The starting design was a 125-residue nanobody modelled against the sulfurtransferase TusA. It sat with its CDR3 loop laid across the target's strands and with CDR1 touching one end of that surface. All effects on binding described here came from a model that predicts structures, as did the structures themselves, and none was measured in a laboratory.

Target sequence: MSEAAKVPSVQLNTRGLRCPEPVMMLHQAIRKAKAGDIVEVLATDPSTSWDIPKFCMHLGHELLLKEESLDENSNTEYRYLVQKG

Starting nanobody: QVQLQESGGGLVQAGGSLRLSCAASGHTSRLHTMGWFRQAPGKEREFVGAITWSDGSTSYADSVKDRFTISRDNAKNTVYLEMNNLKPEDTAVYYCAASRWRNILGFTELGVAYWGQGTQVTVSS

Predicted starting complex, target first:
């Protein structure tokens, strides 16, 4: 992979949004992207932990990263890097 | 609450070296990655480099690779940016950044939880 493939071309802030909005935003961003482009998604809805991997599997995109973290209030946040196939 | 304090900025001649420091204080137990961004006049802020707290893995922007080195001192909650062979195009305000994400792949402004106030670096020809 090229150096450019490691840097997200689009960053989606979906914190506070709930199903289906985070996956809909990811879908829109992926549609506009070129093959190999990386979309970063930050989310708080736990449903994204199922929905985003499923989106990648069904549509042929690569999930480069799936990570969880705690914010200042001990609420879970999720981070995804999706590479368009 | 986390506070990030940069120091070490200043004026240096092209080809020279400078070391920046960033000390983290407050509730730092959830910080896992720290790094540096910079903003030149009239330009967007850009990634310079980052380091993970756990194993010291680093990532650098292509423009500074081989000239800049990031290191950490976990006991002092401090990250350093050692800048060598400085060029006029390195002139910028340098911002310390800290993130709650452990993986530095794609370290971006969106993932930064805390920012420092910035320190000016000026490289004269």
């Amino acid at each position: 992979m090229s150096e450019a493939a490691k840097v997200p071309s689009v960053q989606l802030n979906t914190r506070g949004l709930r199903c289906p909005e985070p996956v809909m935003m990811l879908h829109q961003a992926i549609r506009k992207a070129k093959a190999g482009d990386i979309v970063e998604v930050l989310a708080t809805d736990p449903s994204t932990s199922w929905d985003i991997p499923k989106f990648c599997m069904h549509l042929g995109h690569e999930l480069l990263l799936k990570e969880e973290s705690l914010d200042e209030n001990s609420n879970t946040e999720y981070r995804y890097l999706v590479q368009k196939g | 609450q986390v506070q990030l304090q940069e120091s070490g900025g200043g004026l240096v001649q092209a080809g020279g070296s400078l070391r920046l420091s960033c000390a983290a204080s407050g509730h730092t137990s959830r910080l896992h990655t720290m790094g540096w961004f910079r903003q030149a006049p009239g330009k967007e802020r850009e990634f310079v480099g980052a380091i993970t707290w756990s194993d010291g893995s680093t990532s650098y922007a292509d423009s500074v690779k081989d000239r800049f080195t990031i290191s950490r001192d976990n006991a002092k909650n401090t990250v350093y940016l050692e800048m060598n062979n400085l060029k006029p195009e390195d002139t910028a305000v340098y911002y310390c950044a800290a993130s709650r994400w452990r993986n530095i792949l794609g370290f971006t402004e969106l993932g930064v939880a805390y920012w420092g106030q910035g320190t000016q670096v000026t490289v004269s020809s």

Residues are numbered sequentially along each chain, without an antibody numbering scheme. In CDR3, W101 lay against target L42, E67 to S69 and E77 to R79, and its neighbour R100 formed a salt bridge with target E77. The binder's backbone between R102 and G106 hydrogen-bonded to target E67 and R79, while binder T108 and L110 covered the area around target Q11. From CDR1, R30 reached target L70, D71 and S74. Each candidate was compared with the reference, meaning the best design up to that point.

The first candidate carried G106K in CDR3 and was predicted to diminish binding sharply. The glycine had hydrogen-bonded to target R79 through its backbone, and with lysine there the model could not place the nanobody reliably. A long, positive side chain may have been hard to accommodate so close to the target's arginine.

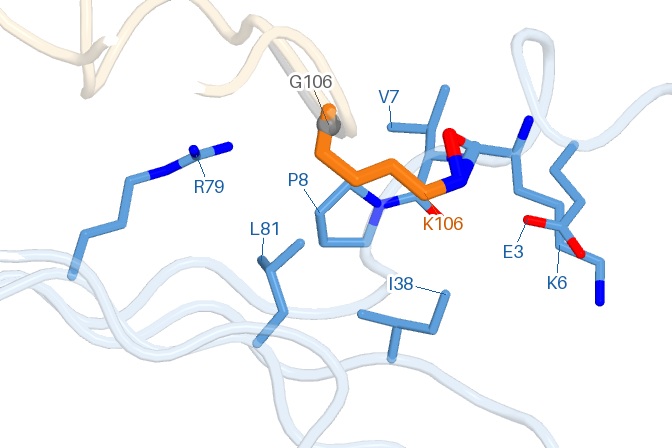
Close-up of G106K, with the old residue in gray, the new side chain in orange and target residues, including K6, P8, R79 and L81, in blue. The close-ups each come from a single predicted structure, whose polar contacts are dashed; the description keeps to bonds found in a majority of the models.

R30Y, in CDR1, made the nanobody less likely to bind, by the model. Arginine had rested on target L70 and hydrogen-bonded to S74 and the backbone of D71. Tyrosine held no consistent contact, and binder Y114 also lost its packing against target E72. A rigid ring probably could not reproduce arginine's flexible reach and multiple hydrogen-bond donors.

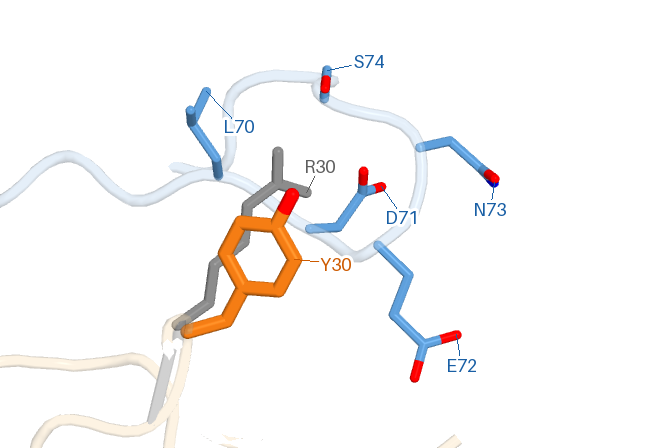
R30Y is shown beside the target stretch from L70 to S74.

With W101E in CDR3, predicted binding fell steeply. Tryptophan had spread across the target's strands, touching L42, E67 to S69 and E77 to R79, whereas the glutamate candidate had no dependable placement. The likely cost was the loss of a broad aromatic surface, perhaps compounded by a negative charge among the target's glutamates.

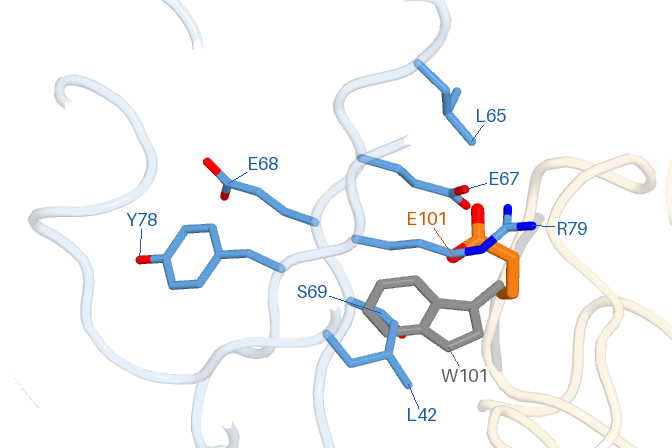
W101E is laid onto the earlier design's pose, with target residues including L42, E67, Y78 and R79.

The mutation R30K was predicted to diminish binding. It preserved the positive charge, but the model no longer settled on a pose in which to judge the former contacts with target L70, D71 and S74. Charge alone therefore seemed insufficient, possibly because lysine's single amine cannot bridge acceptors as arginine's flat guanidinium group does.

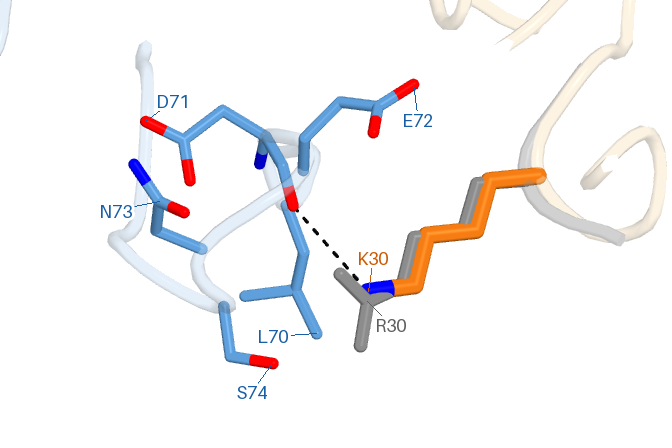
R30K appears with target L70, D71, E72, N73 and S74.

A candidate with N103G in CDR3 was less likely to bind, by the model. Asparagine had leaned on target L65 while its backbone bonded to E67 and R79, and the glycine version could not be positioned with confidence. Glycine can make the same backbone bonds in principle, so lost packing or a floppier loop was the more plausible cause.

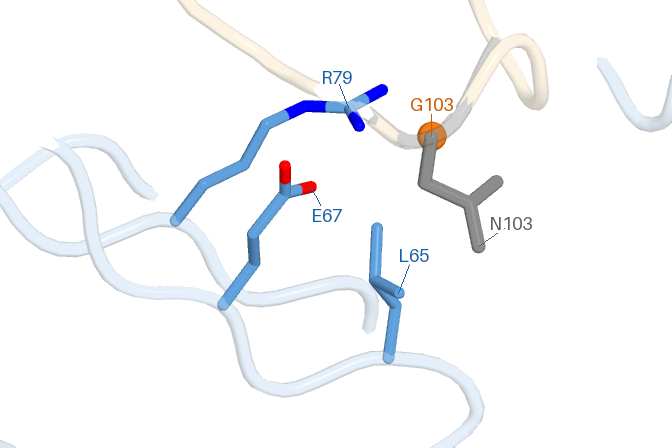
Close-up of N103G with target L65, E67 and R79.

R30S lowered the modelled likelihood of binding. Serine kept none of arginine's contacts with target L70, D71 and S74, and a new contact between binder K65 and target M1 did not compensate. Serine can donate a hydrogen bond, but it was presumably too short to deliver one from this part of CDR1.

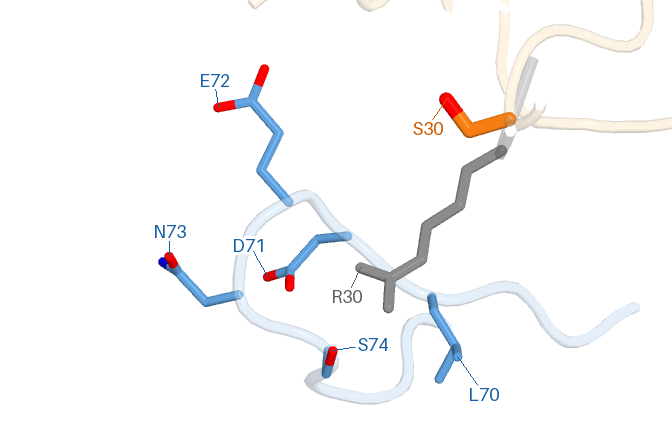
R30S is drawn next to target residues L70 through S74.

G106A was predicted to boost binding greatly. Alanine kept the backbone hydrogen bond to target R79 and added packing against P8 and L81. Its methyl group appeared to fill a small nonpolar space that glycine left empty and lysine could not fit.

The target's N-terminal segment also became more involved. Binder F47 packed against target A5, and binder S59 bonded to that residue's backbone. Binder L105 exchanged its backbone bond to target R79 for one to the backbone of K6, while binder Y114 stopped packing against target E72. This candidate became the reference, and G106A was carried forward.

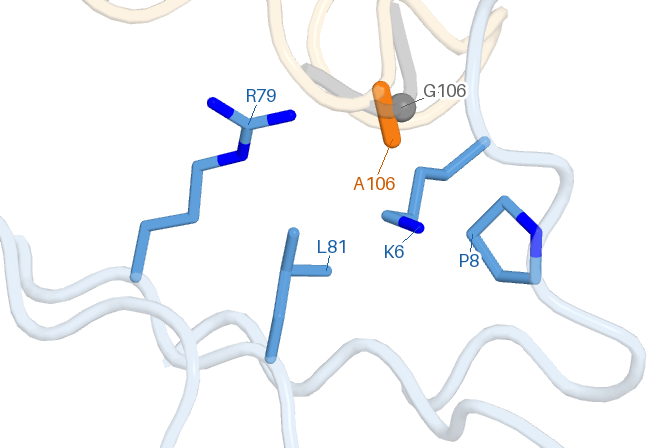
G106A is shown among target K6, P8, R79 and L81.

On that background, T108Q in CDR3 left the nanobody far less likely to bind, by the model. Threonine had fitted against target P8, Q11 and E40 and hydrogen-bonded to E40. No trustworthy pose emerged with glutamine. Since both side chains are polar, the site probably depended on threonine's compact shape and the position of its hydroxyl.

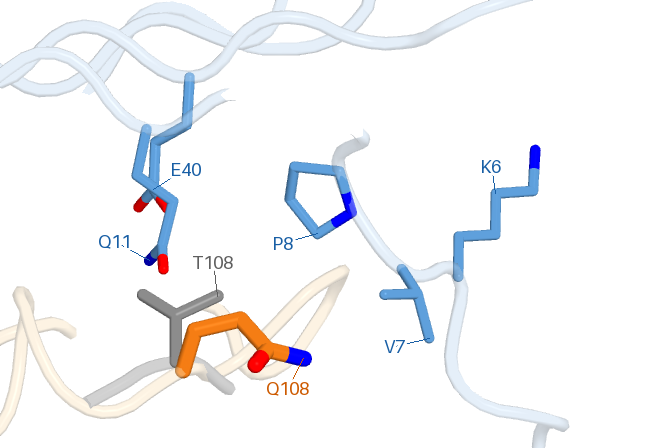
Close-up of T108Q with target residues including P8, Q11 and E40.

The model predicted that W101Y would diminish binding. Tyrosine retained the packing against target L42, E67 to S69, Y78 and R79, and it hydrogen-bonded to E77 where tryptophan had packed against it. The loss was milder than with glutamate, suggesting that an aromatic ring did much of the work but that the larger indole covered this surface better.

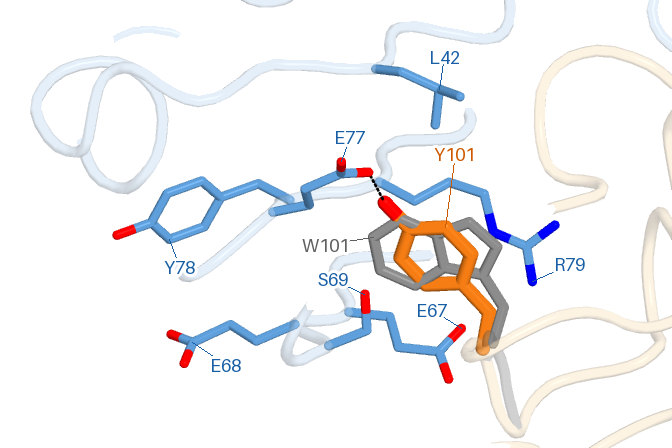
W101Y appears against target L42, E67 to S69 and E77 to R79.

L105D, in CDR3, gave a candidate that the model considered less likely to bind. Aspartate kept leucine's backbone bond and packing with target K6 and added a salt bridge to it. However, the contact with target L81 disappeared, as did the bond from binder S59 to target A5. The new charge pair apparently did not repay the loss of nonpolar packing.

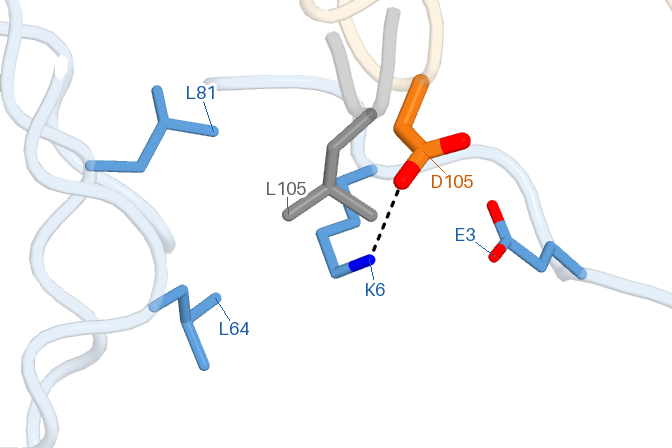
L105D is drawn with target E3, K6, L64 and L81.

At the same position, L105M was predicted to boost binding. Like leucine, methionine packed against target K6 and L81 and paired its backbone with that of K6, so the contacts did not explain the gain. A flexible, unbranched nonpolar chain may simply have fitted more comfortably. L105M joined G106A in the reference.

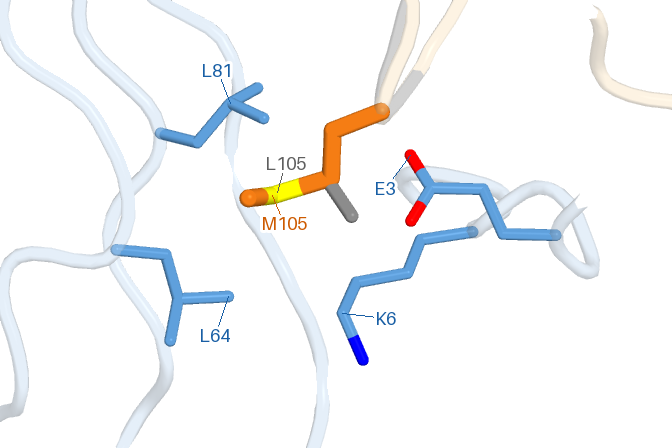
L105M is shown with target E3, K6, L64 and L81.

N103S left predicted binding about the same, and the reference kept its asparagine. Serine preserved the packing against target L65 and the backbone bonds to E67 and R79. Elsewhere, binder M105 gained contact with target L64, while binder R100 lost its salt bridge to target E77 and binder L110 its backbone bond to target Q11. Taken with the glycine result, this suggested that position 103 benefited from a side chain, though a small one could serve.

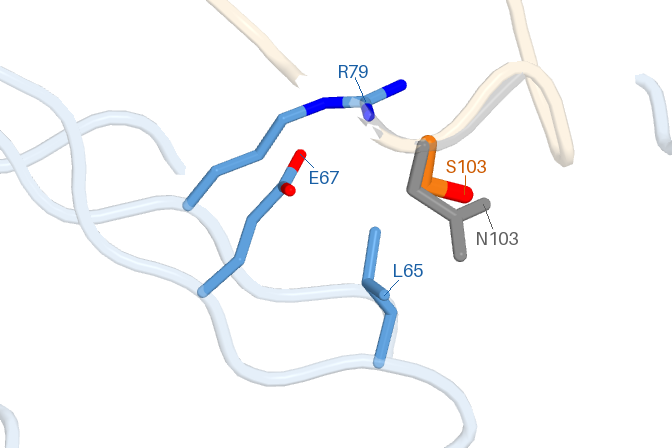
N103S appears beside target L65, E67 and R79.

The candidate carrying L110Y in CDR3 was much less likely to bind, by the model. Leucine had nestled against target Q11, L12, N13 and L42, with a backbone bond to Q11, and tyrosine retained only the Q11 packing. Binder M105 and T108 also lost packing against target K6 and E40, respectively, although binder R100 gained a backbone bond to target S69. The ring was probably too bulky for the site and disturbed the seating of the loop.

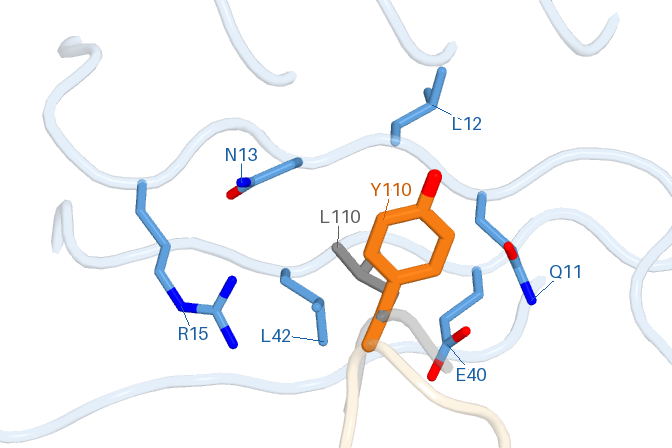
Close-up of L110Y with target Q11, L12, N13, R15, E40 and L42.

Y114K, at the end of CDR3, made binding more likely, by the model. Tyrosine had only grazed target E72, and lysine made no lasting contact with the target. Binder S59 shifted from hydrogen bonds with the backbone of target E3 and A5 to packing against A5. These contacts offered no clear explanation, though a positive charge near an acidic stretch of the target might have helped from a distance. The reference now carried G106A, L105M and Y114K.

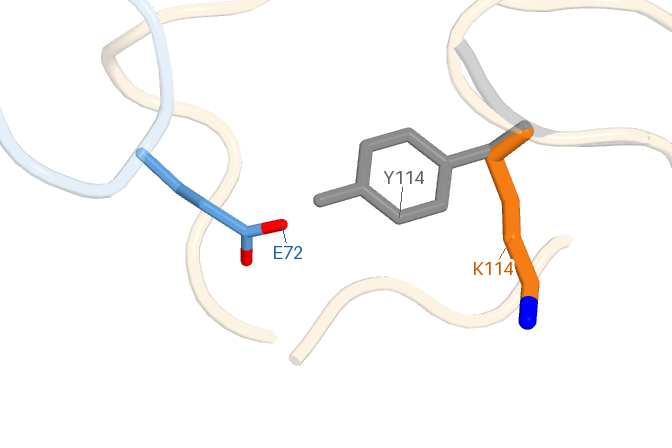
Y114K is shown with target E72.

For R100Y in CDR3, the prediction was greatly diminished binding. Arginine had lain against target D71 and formed the salt bridge with E77. Tyrosine packed against target D71 and E72, hydrogen-bonded to E72 and made a backbone bond to S69, but the salt bridge was gone. Farther away, binder S59 returned to its earlier hydrogen bonds and binder Y60 lost its backbone pairing with target A5. The added local contacts seemed a poor substitute for a positive charge on this acidic patch.

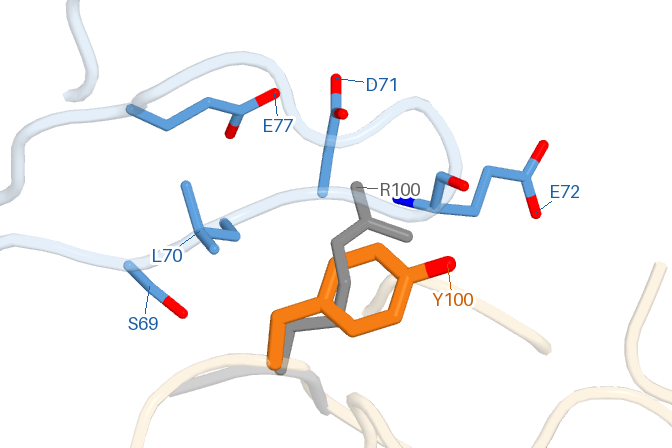
R100Y is drawn among target S69, L70, D71, E72 and E77.

By the model, W101S made the nanobody far less likely to bind. Tryptophan's broad contact around target L42, E67 and R79 gave way to a complex whose arrangement was uncertain. Serine introduced no charge, which suggested that removing the large ring was enough by itself to undermine the interface.

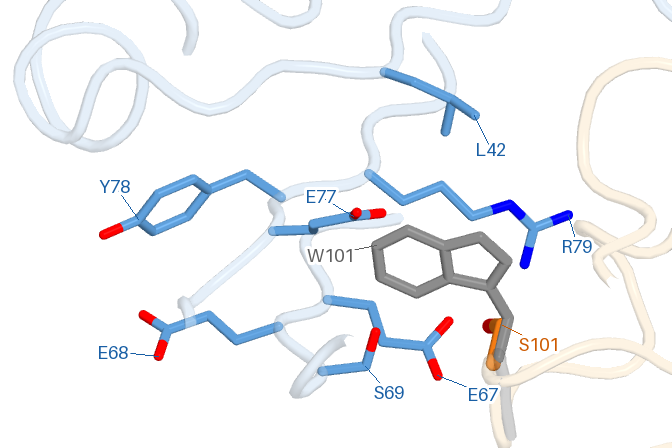
W101S is laid onto the earlier design's pose, with target L42, E67 to S69 and E77 to R79.

L110I made no appreciable difference to predicted binding and was not carried forward. Isoleucine stayed against target Q11 and L42, gave up L12 and N13, and picked up packing with E40 and a backbone bond to R15. The site appeared to accept an aliphatic side chain of leucine's size even when its branching differed.

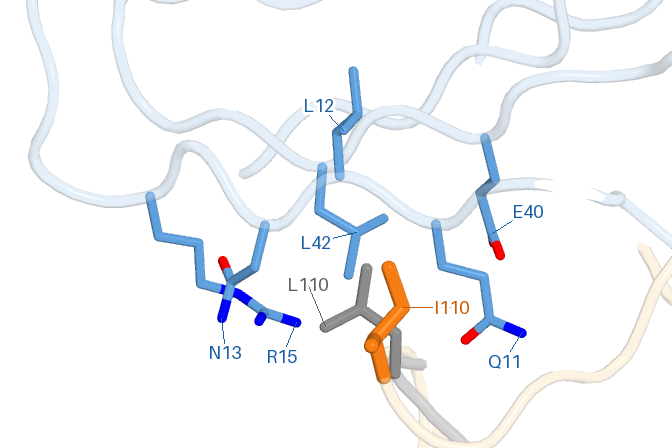
L110I appears with target Q11, L12, N13, R15, E40 and L42.

The CDR3 mutation F107E was predicted to diminish binding severely. Phenylalanine had only brushed target R79, and glutamate had just a marginal contact with K6, so direct contacts did not account for the loss. Binder S59, Y60 and T108 lost contacts with target A5, E3 and E40, respectively, while binder R30 and R100 gained contacts with target S74 and L70. Such scattered changes hinted that the phenylalanine supported the shape of CDR3 from within the nanobody.

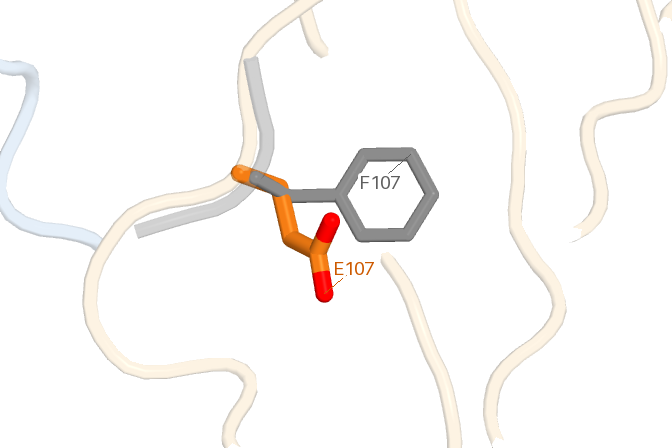
Close-up of F107E, with no target residue near enough to be drawn.

With S59H in CDR2, the model found binding much less likely. Serine had sat against target A5, whereas histidine packed against E3 and bonded to its backbone. The flanking binder residues lost their backbone pairing, T58 with target E3 and Y60 with target E3 and A5. The larger side chain may have prised the target's N-terminal segment out of this strand-like arrangement.

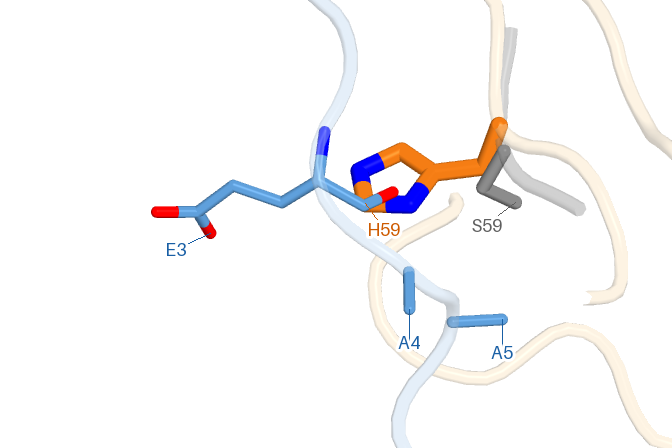
S59H is shown beside target E3, A4 and A5.

The best design overall combined G106A, L105M and Y114K. By the model, it was far more likely to bind than the starting nanobody, and its interface was predicted with confidence.

Final nanobody: QVQLQESGGGLVQAGGSLRLSCAASGHTSRLHTMGWFRQAPGKEREFVGAITWSDGSTSYADSVKDRFTISRDNAKNTVYLEMNNLKPEDTAVYYCAASRWRNIMAFTELGVAKWGQGTQVTVSS

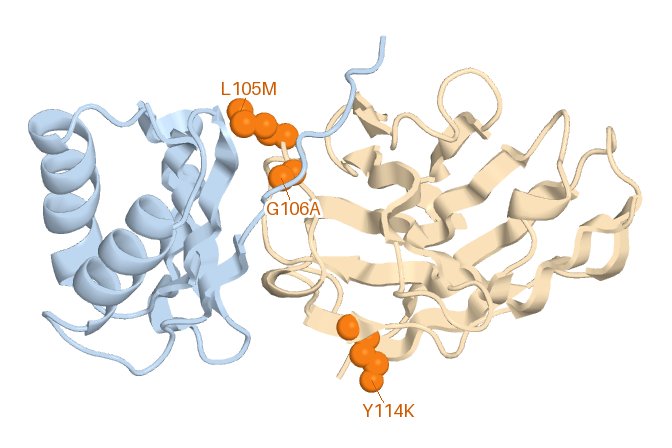
The whole final complex is shown with the target in pale blue, the binder in pale orange and the side chains changed by G106A, L105M and Y114K as orange spheres.

The predictions favored a binder that covered TusA's strands with closely fitted CDR3 side chains. Tryptophan at 101 provided the broadest contact, and even tyrosine fell short of it. Around target P8 and L81, the preferred binder residues were nonpolar, with alanine at 106 and methionine at 105. Threonine suited position 108 beside target E40, leucine or isoleucine suited 110 against target Q11 and L42, and asparagine or serine suited 103 against target L65.

At the edges, the model preferred arginine at binder position 100 for the salt bridge to target E77, and at 30 for hydrogen bonds to target D71 and S74. It also favored keeping serine at 59, where the binder's neighbouring backbone paired with target E3 and A5. Binder F107 and K114 were preferred despite having little or no direct contact, for reasons that remained uncertain.

The changes to avoid, on these predictions, were shrinking the binder's ring at 101, replacing either arginine, putting glycine at 103, or placing an acidic residue at 101, 105 or 107. Extra bulk also fared badly as histidine at 59, lysine at 106, glutamine at 108 or tyrosine at 110. The largest predicted gain came from a single added methyl group that met nonpolar target residues while the backbone bond at that position stayed intact.